# Fitting a Nanobody to a Thioredoxin-like Fold

## The two partners and the site

The target is a bacterial protein annotated as containing a thioredoxin-like fold domain, and the sequence here may be one domain of it. The binder is a nanobody, a single antibody domain that reaches its target mostly through three loops, CDR1, CDR2 and CDR3. Both chains are numbered sequentially from their first residue.

Target sequence: MQIKVIGTGCDKCDKLYGNTQEALTELGIEAQLEKVEDLLEIVKLGVMTSPSLMIDGKLVVSGQVVSKDKIKKLLRP

Starting nanobody: QVQLVESGGGLVQAGGSLRLSCAASGFTFSKGQFAWYRQAPGKEREWVAAIGRNPGDTKYADSVKGRFTISRDNAKNTVYLQMNSLKPEDTAVYYCYVLADNYYWGQGTQVTVSA

Here is the predicted structure of the unmutated complex.
């Protein structure tokens, strides 16, 4: 499972990342979690919003911070 | 208040050139990463070119590689898109985009390339 938190240099980006980490820990899911902050990489993902969350190539959160409980629901297809 | 104001659009014949400008204000320009997007009628907005905080960090969509050049002038708080060898397929509204503390769009400028 590959998870990308997309955005740069902002408190909202850090909060979305932290909430995602907590959700993964609470569910016991092992995933590759990375921050993508370089716009040259972000444009290749087709994402135009920040902060955003991508799970296995699918944009599931666009331009907002969501709670760890919401992220836990997104991790359970 | 963050503002991106595009200019330089217009009508041009195929094979011609245009230079778009994006004047930026309301944030620390040197921290911005910029892109140009375009949207043709009936199509989704698509990425054209991007430039990082360092002016040499550039990337282009395959459809414009070799014809378009993105650049930035940090002294003038302006991003440019030089468009050469224009084709009718390049007809679109062109939007400036910045990623900084948040993301922002310009209002767009129309580019029309006639056969």
């Amino acid at each position: 499972m590959q998870i990308k938190v997309i955005g740069t240099g902002c408190d909202k980006c850090d909060k979305l990342y932290g909430n995602t980490q907590e959700a993964l820990t609470e569910l016991g899911i092992e995933a590759q979690l990375e921050k993508v902050e370089d716009l040259l990489e972000i444009v290749k993902l087709g994402v135009m919003t920040s902060p955003s969350l991508m799970i296995d190539g699918k944009l599931v959160v666009s331009g907002q911070v969501v709670s760890k409980d919401k992220i836990k629901k997104l991790l359970r297809p | 208040q963050v503002q991106l104001v595009e200019s330089g659009g217009g009508l041009v014949q195929a094979g011609g050139s245009l230079r778009l400008s994006c004047a930026a204000s309301g944030f620390t320009f040197s921290k911005g990463q910029f892109a140009w997007y375009r949207q043709a009628p009936g199509k989704e907005r698509e990425w054209v070119a991007a430039i990082g905080r360092n002016p040499g960090d550039t990337k282009y969509a395959d459809s414009v590689k070799g014809r378009f050049t993105i650049s930035r002038d940090n002294a003038k708080n302006t991003v440019y898109l030089q468009m050469n060898s224009l084709k009718p397929e390049d007809t679109a509204v062109y939007y400036c985009y910045v990623l900084a503390d948040n993301y922002y769009w310009g209002q767009g400028t129309q580019v029309t390339v006639s056969a």

Every structure and every outcome below is computed by a model; nothing has been measured in a lab, so whether any of these designs really binds is unknown.

The site on the target combines a helical stretch, with Leu39, Leu40, Ile42, Val43 and Lys44, and nearby loops that hold Thr8, Cys10, Glu37, Asp38, Val47, Met48, Thr49 and Ser50. Lys12 sits on another helix at the edge. The middle is greasy and the rim is polar or charged.

In the starting model, the binder's Tyr97 in CDR3 lies against the target's Leu39 and Met48, and its side chain hydrogen-bonds to the backbone of Met48. Gln33 in CDR1 uses its side chain to bond to the backbone of Glu37 and Leu39. Leu99 touches Thr8 and Leu39, while Ala50 and the framework residue Trp47 rest on Val43.

## The loops around Thr8 and Ser50

With Ala100Ser and Tyr103Val, both in CDR3, binding is predicted to improve. Residue 103 touches the target's Thr49 and Ser50 as Tyr and still does as Val. Residue 100 stays only lightly in contact with Thr8. Elsewhere, the binder's Ala50 gains contact with Leu39, while Arg53 loses a hydrogen bond to Thr8. These mixed changes don't clearly explain the gain, and the two mutations can't be separated. Both are carried forward.

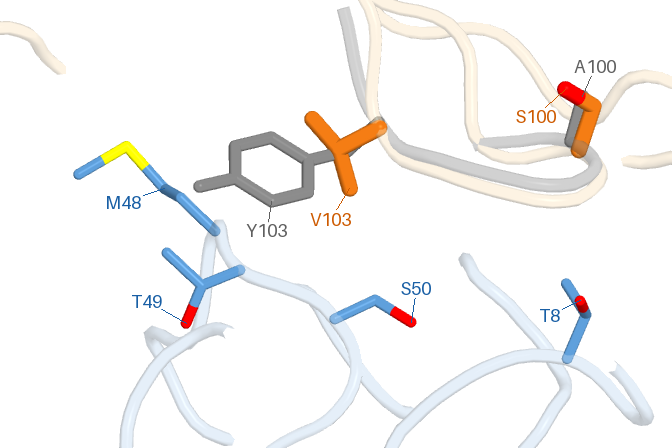
Close-up of Ala100Ser and Tyr103Val, with the old side chains in gray, the new ones in orange and the target's Thr8, Met48, Thr49 and Ser50 in blue. Only one of the repeated predictions is pictured each time, with dashes for its possible hydrogen bonds; the description keeps to bonds found in a majority of the models.

Against the running best, Phe34Met in CDR1 and Arg53Ser in CDR2 are predicted to leave the nanobody a far poorer binder. Before the change, Phe34 makes slight contact with the target's Leu39, and Arg53 does the same with Thr8. Afterward, the model no longer places either residue reliably. Contacts this light don't account for so large a drop, and the pair leaves open which mutation matters more. The running best stays as it was.

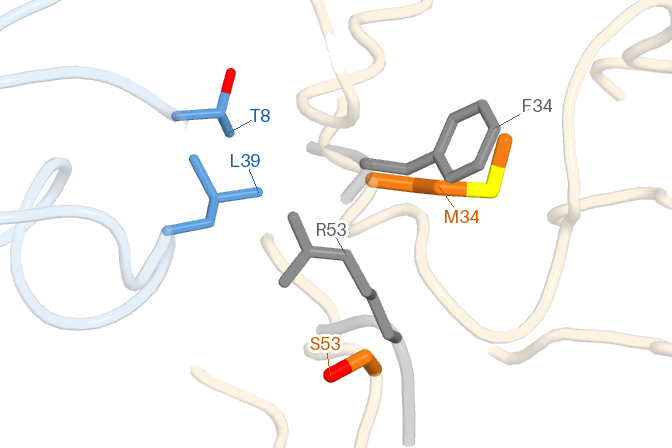
Close-up of Phe34Met and Arg53Ser near the target's Thr8 and Leu39.

Against the target, Val103Gly in CDR3 makes for a far worse binder, by prediction. Val103 rests on Thr49 and Ser50; with Gly there, the model gives no dependable placement. Gly has no side chain to fill that space, which probably explains at least part of the loss. Val103 is kept.

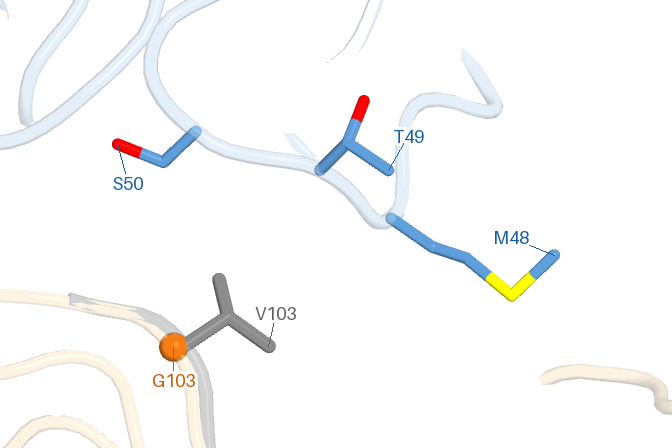
Close-up of Val103Gly, laid onto the earlier design's pose, with the target's Met48, Thr49 and Ser50.

## The stretch from Glu37 to Leu40

Looked at Gly52Asn today, a mutation in CDR2. Predicted call: it enhances binding. Gly52 only grazes the target's Leu40. Asn52 lies firmly against Leu40 and adds a hydrogen bond to Asp38. The likely reason is that Asn brings a polar side chain to a place where Gly offers none. Asn52 joins the running best.

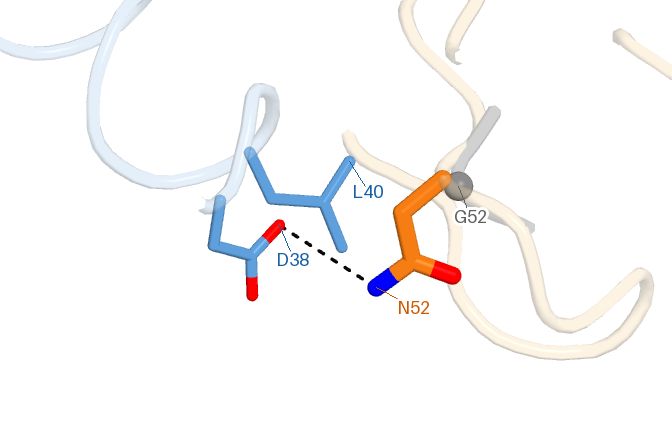
Close-up of Gly52Asn beside the target's Asp38 and Leu40.

Taken together, Gln33Leu in CDR1 and Tyr97Phe in CDR3 may well bind the target far less tightly than the running best, the model suggests. Gln33 bonds to the backbone of Glu37 and Leu39 and also touches Asp38; Tyr97 bonds to the backbone of Met48 and covers Leu39. The variant has no trustworthy pose to compare. Leu and Phe are similar in size to the residues they replace, but neither side chain can hydrogen-bond, so lost polar contacts are a reasonable inference. The blame can't be divided between them, and both original residues stay.

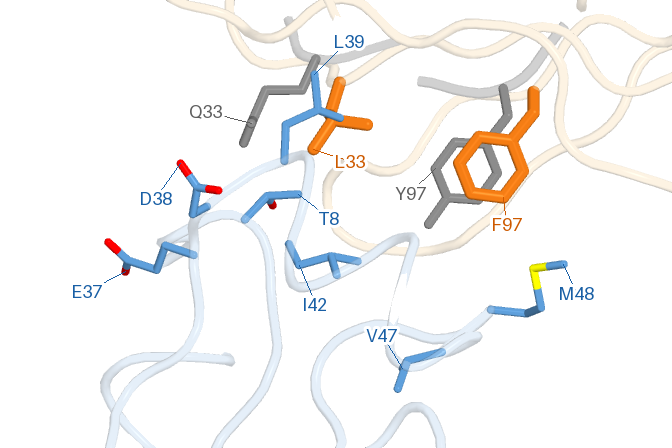
Close-up of Gln33Leu and Tyr97Phe, with the target's Thr8, Glu37, Asp38, Leu39, Ile42, Val47 and Met48.

Binding of this nanobody to the target, given Ala35Trp in CDR1 and Asp101Val in CDR3, is predicted to drop sharply. Ala35 sits close to Leu39 with only slight contact, and Asp101 is loosely placed near Thr8, Gly9 and Cys10. Neither new residue settles into a reliable position. Trp is far larger than Ala and may not fit, though Asp101Val could contribute too. Neither mutation is kept.

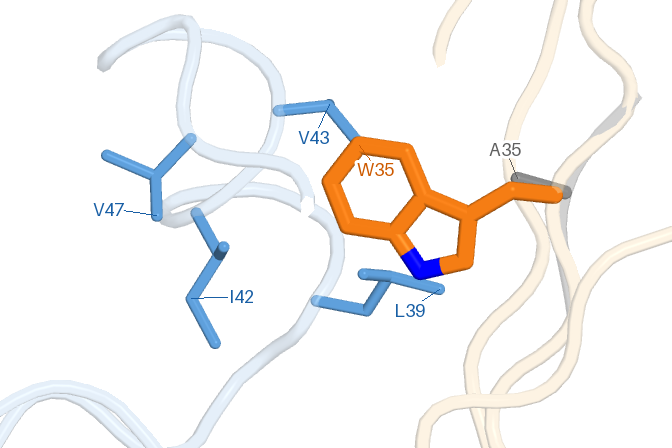
Close-up of Ala35Trp, laid onto the earlier design's pose, with the target's Leu39, Ile42, Val43 and Val47.

## Between Lys12, Lys44 and Met48

With Lys59Thr in CDR2 and Asn102Asp in CDR3, binding is predicted to improve. Lys59 touches Leu40 and Lys44 on the target, placing two positive charges near each other; Thr59 keeps both contacts without the charge. Asn102 is only lightly in touch with Lys12 and Ser50, whereas Asp102 forms a salt bridge with Lys12. The binder's Trp47 also gains a hydrogen bond to the backbone of Val43. Better charge matching is the likely theme, but this variant doesn't show how much each mutation adds. Both are carried forward.

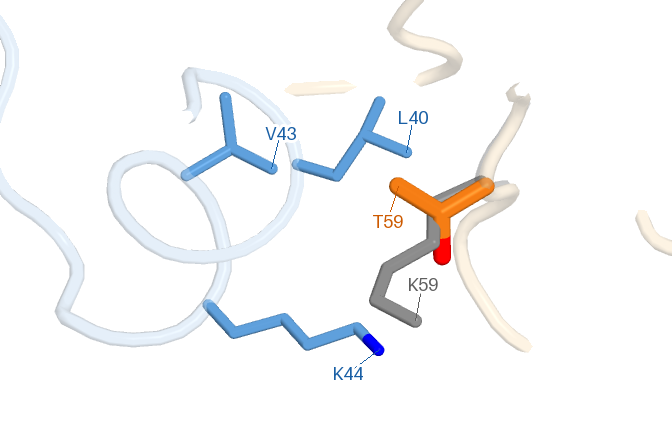
Close-up of Lys59Thr with the target's Leu40, Val43 and Lys44.

Against the running best, Thr58Arg in CDR2 and Asp101His in CDR3 are predicted to leave the nanobody about as good a binder as before. Residue 58 has a faint contact with Leu40 either way, and residue 101 stays at the margin near Cys10, with His also nearing Gly9. Little changes at the interface, which fits the flat result, although two small opposing effects could also cancel. The running best is unchanged.

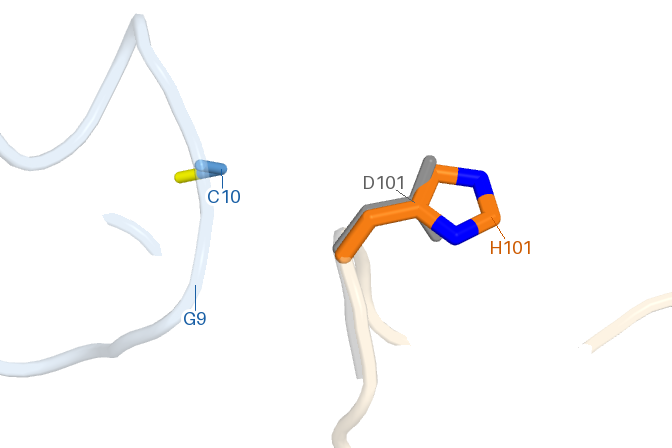
Close-up of Asp101His near the target's Gly9 and Cys10.

Against the target, Tyr97Arg in CDR3 makes for a far worse binder, by prediction. Tyr97 covers Leu39 and Met48 and bonds to the backbone of Met48. Arg97 still touches Met48 and bonds to the backbone of Val47 instead, but its contact with Leu39 is gone. One hydrogen bond replaces another, so the loss more likely comes from trading an aromatic ring for a charged chain on a greasy surface. Tyr97 stays.

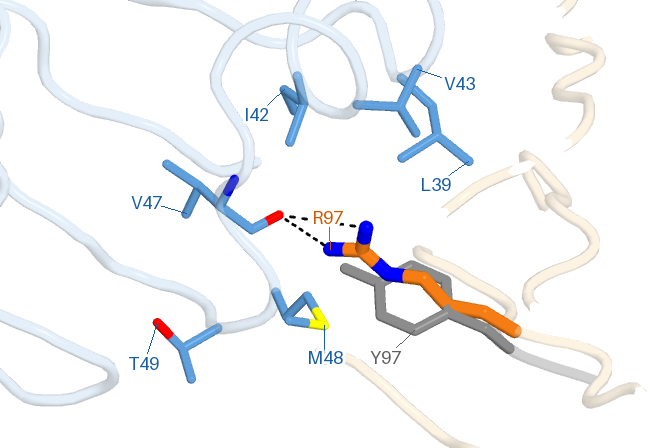
Close-up of Tyr97Arg, with the target's Leu39, Ile42, Val43, Val47, Met48 and Thr49.

## Around Leu40 and Cys10

Looked at Gln33His in CDR1 and Thr59Trp in CDR2 today. Predicted call: together they strongly reduce binding. Gln33 holds the backbone of Glu37 and Leu39, and Thr59 rests on Leu40 and Lys44. The model settles on no clear position for either replacement. His has a different shape from Gln and Trp is much bulkier than Thr, so either could disturb the fit. Gln33 and Thr59 remain.

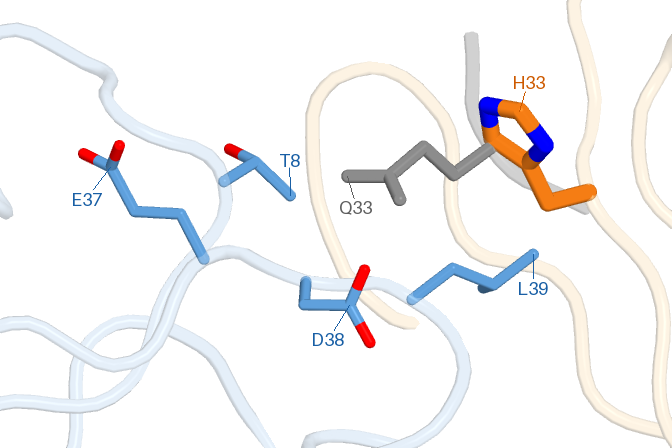
Close-up of Gln33His with the target's Thr8, Glu37, Asp38 and Leu39.

Taken together, Ala50Tyr in CDR2 and Asp101Leu in CDR3 may well bind the target far less tightly than the running best, according to the model. Ala50 fits against Leu39 and Val43, while Asp101 has just a marginal contact with Cys10. The new pose is too uncertain to read. A large Tyr in the place of a small Ala is the more obvious strain, but the pairing leaves that unproven. Both mutations are dropped.

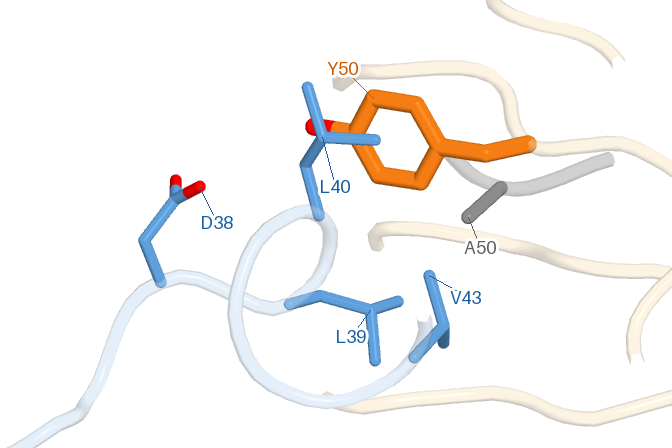
Close-up of Ala50Tyr with the target's Asp38, Leu39, Leu40 and Val43.

Binding of this nanobody to the target, given Ser100Asp in CDR3, stays about level in the prediction. Ser100 is barely in reach of Thr8. With Asp100, the residue's backbone, not its new acidic side chain, hydrogen-bonds to Thr8, and the neighboring Asp101 moves into fuller contact with Cys10. The contacts don't explain why these additions bring no predicted gain. Ser100 is retained.

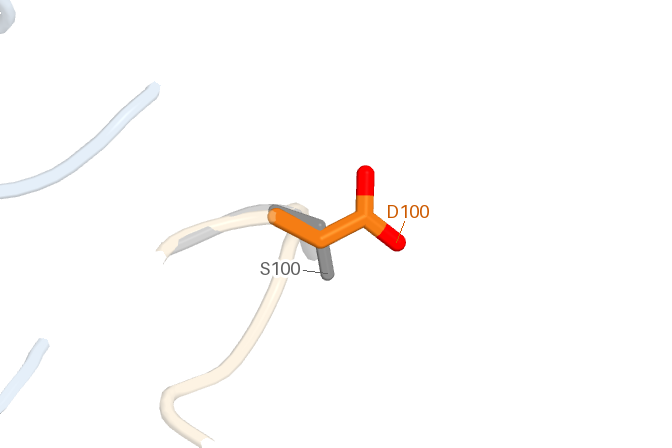
Close-up of Ser100Asp, where no target residue is close enough to be drawn.

## From Lys12 back to Leu39

With Asp102Trp in CDR3, binding is predicted to weaken. Asp102 forms a salt bridge with the target's Lys12. Trp102 lies against Lys12 and Pro51, so it gains surface but gives up the charge pairing, the probable reason for the loss. Because this mutation stands alone, it supports Asp102 directly, and Asp102 stays.

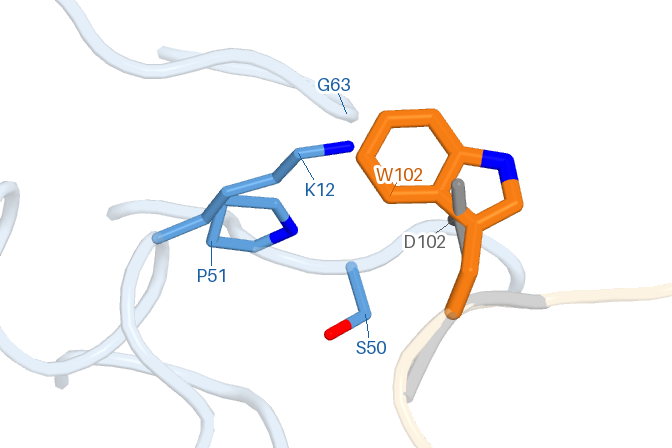
Close-up of Asp102Trp with the target's Lys12, Ser50, Pro51 and Gly63.

Against the running best, Tyr97Arg and Asp101Tyr, both in CDR3, are predicted to leave the nanobody a far poorer binder. Tyr97 has its contacts with Leu39 and Met48 to lose, Asp101 only a slight one with Cys10. The model can't place the new pair reliably. Tyr97Arg is already predicted to be very costly by itself, so this result says little about Tyr101. Neither mutation is adopted.

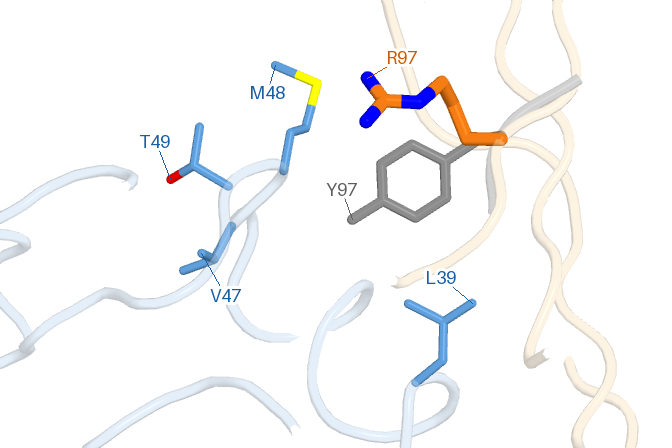
Close-up of Tyr97Arg, laid onto the earlier design's pose, with the target's Leu39, Val47, Met48 and Thr49.

Against the target, Ala35Lys in CDR1 makes for a far worse binder, by prediction. Ala35 only brushes Leu39, and Lys35 has no dependable position. A longer, charged side chain probably suits this greasy neighborhood poorly. Ala35 is kept.

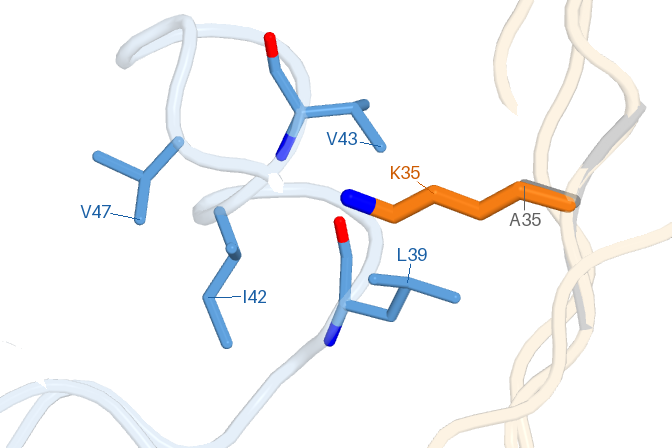
Close-up of Ala35Lys, laid onto the earlier design's pose, with the target's Leu39, Ile42, Val43 and Val47.

Looked at Ile51His and Thr59Trp today, both in CDR2. Predicted call: the pair strongly reduces binding. Ile51 has slight contact with Leu39 and Leu40, and His51 keeps no stable one. Trp59 still meets Lys44 but loses Leu40. Nearby, Trp47 gives up its bond to the backbone of Val43 and Ala50 loses its contact with Val43, while the backbone of Ser100 gains a bond to Thr8. Trp's bulk may push CDR2 out of place, but His51 could share the blame. The running best stands.

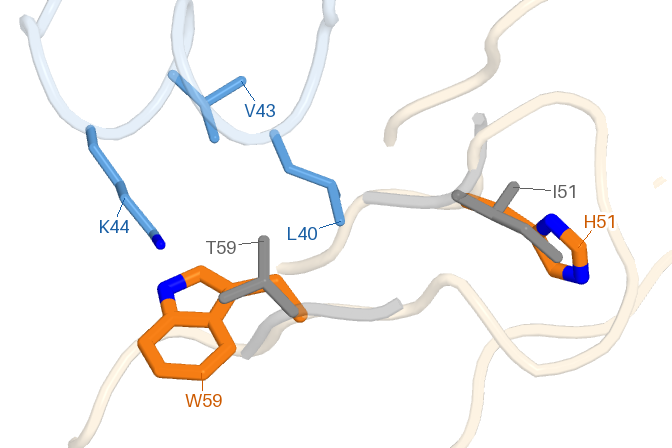
Close-up of Ile51His and Thr59Trp with the target's Leu40, Val43 and Lys44.

Taken alone, the Leu99Met variant, changed in CDR3, may well bind the target about as tightly as the running best, by prediction. Leu99 touches Thr8 and Leu39; Met99 keeps both and adds Ile42 and Ser50. The two side chains are both hydrophobic and similar in size, which may be why the exchange matters so little. Leu99 stays.

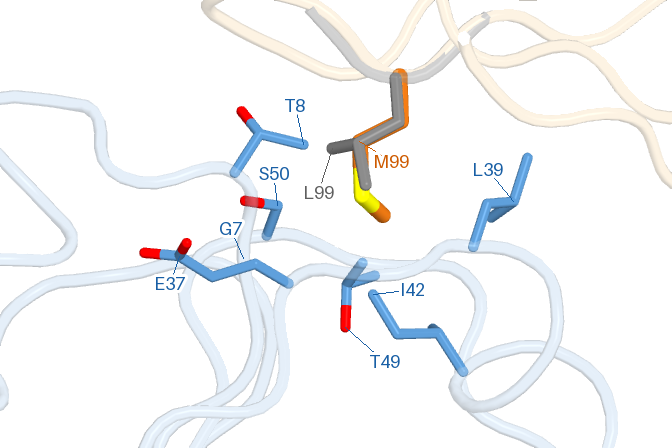
Close-up of Leu99Met with the target's Gly7, Thr8, Glu37, Leu39, Ile42, Thr49 and Ser50.

## The finished design

The overall best carries Gly52Asn, Lys59Thr, Ala100Ser, Asn102Asp and Tyr103Val, and it is predicted to bind far better than the starting nanobody.

Final nanobody: QVQLVESGGGLVQAGGSLRLSCAASGFTFSKGQFAWYRQAPGKEREWVAAINRNPGDTTYADSVKGRFTISRDNAKNTVYLQMNSLKPEDTAVYYCYVLSDDVYWGQGTQVTVSA

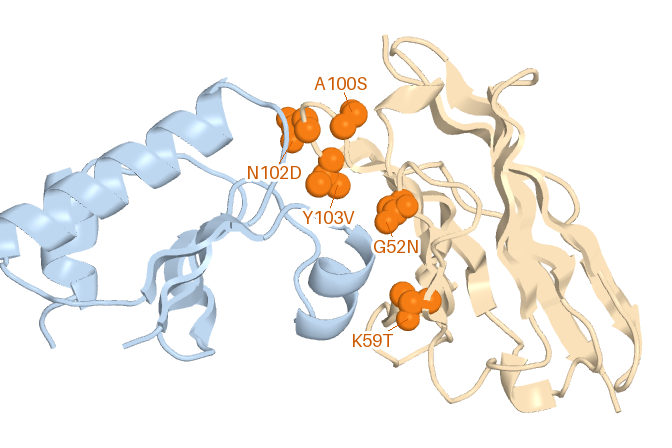
The whole final complex, with the target in pale blue, the nanobody in pale orange and the side chains that differ from the start as orange spheres.

## What this target wants from a binder

The predictions favor an aromatic side chain that can also hydrogen-bond at position 97, over the target's Leu39 and Met48. Arg fails there by itself; Phe fails only alongside a change at Gln33, so the value of the hydroxyl is less certain. At position 33, Gln suits the exposed backbone of Glu37 and Leu39, though Leu and His were each tried only in pairs.

Around the greasy helix, small residues look best at positions 35 and 50. The case is firmer at 35, where Lys fails alone, than at 50, where Tyr came with a second mutation. Position 99 wants a hydrophobic side chain, and Leu and Met serve about equally. Position 103 needs some side chain against Thr49 and Ser50: Val does well and Gly does not.

At the rim, the predictions favor matching the target's charges and polar groups: Asp at 102 for Lys12, and Asn at 52 for Asp38 and Leu40. Thr at 59 is a sensible neighbor for Lys44, while Trp there appears only in losing pairs. Positions 100 and 101 look less decisive, since Ser100Asp changes little and Asp101His is tolerated alongside Thr58Arg. What to avoid, then, is bulk or charge pressed against the greasy center, and positive charge facing the target's lysines.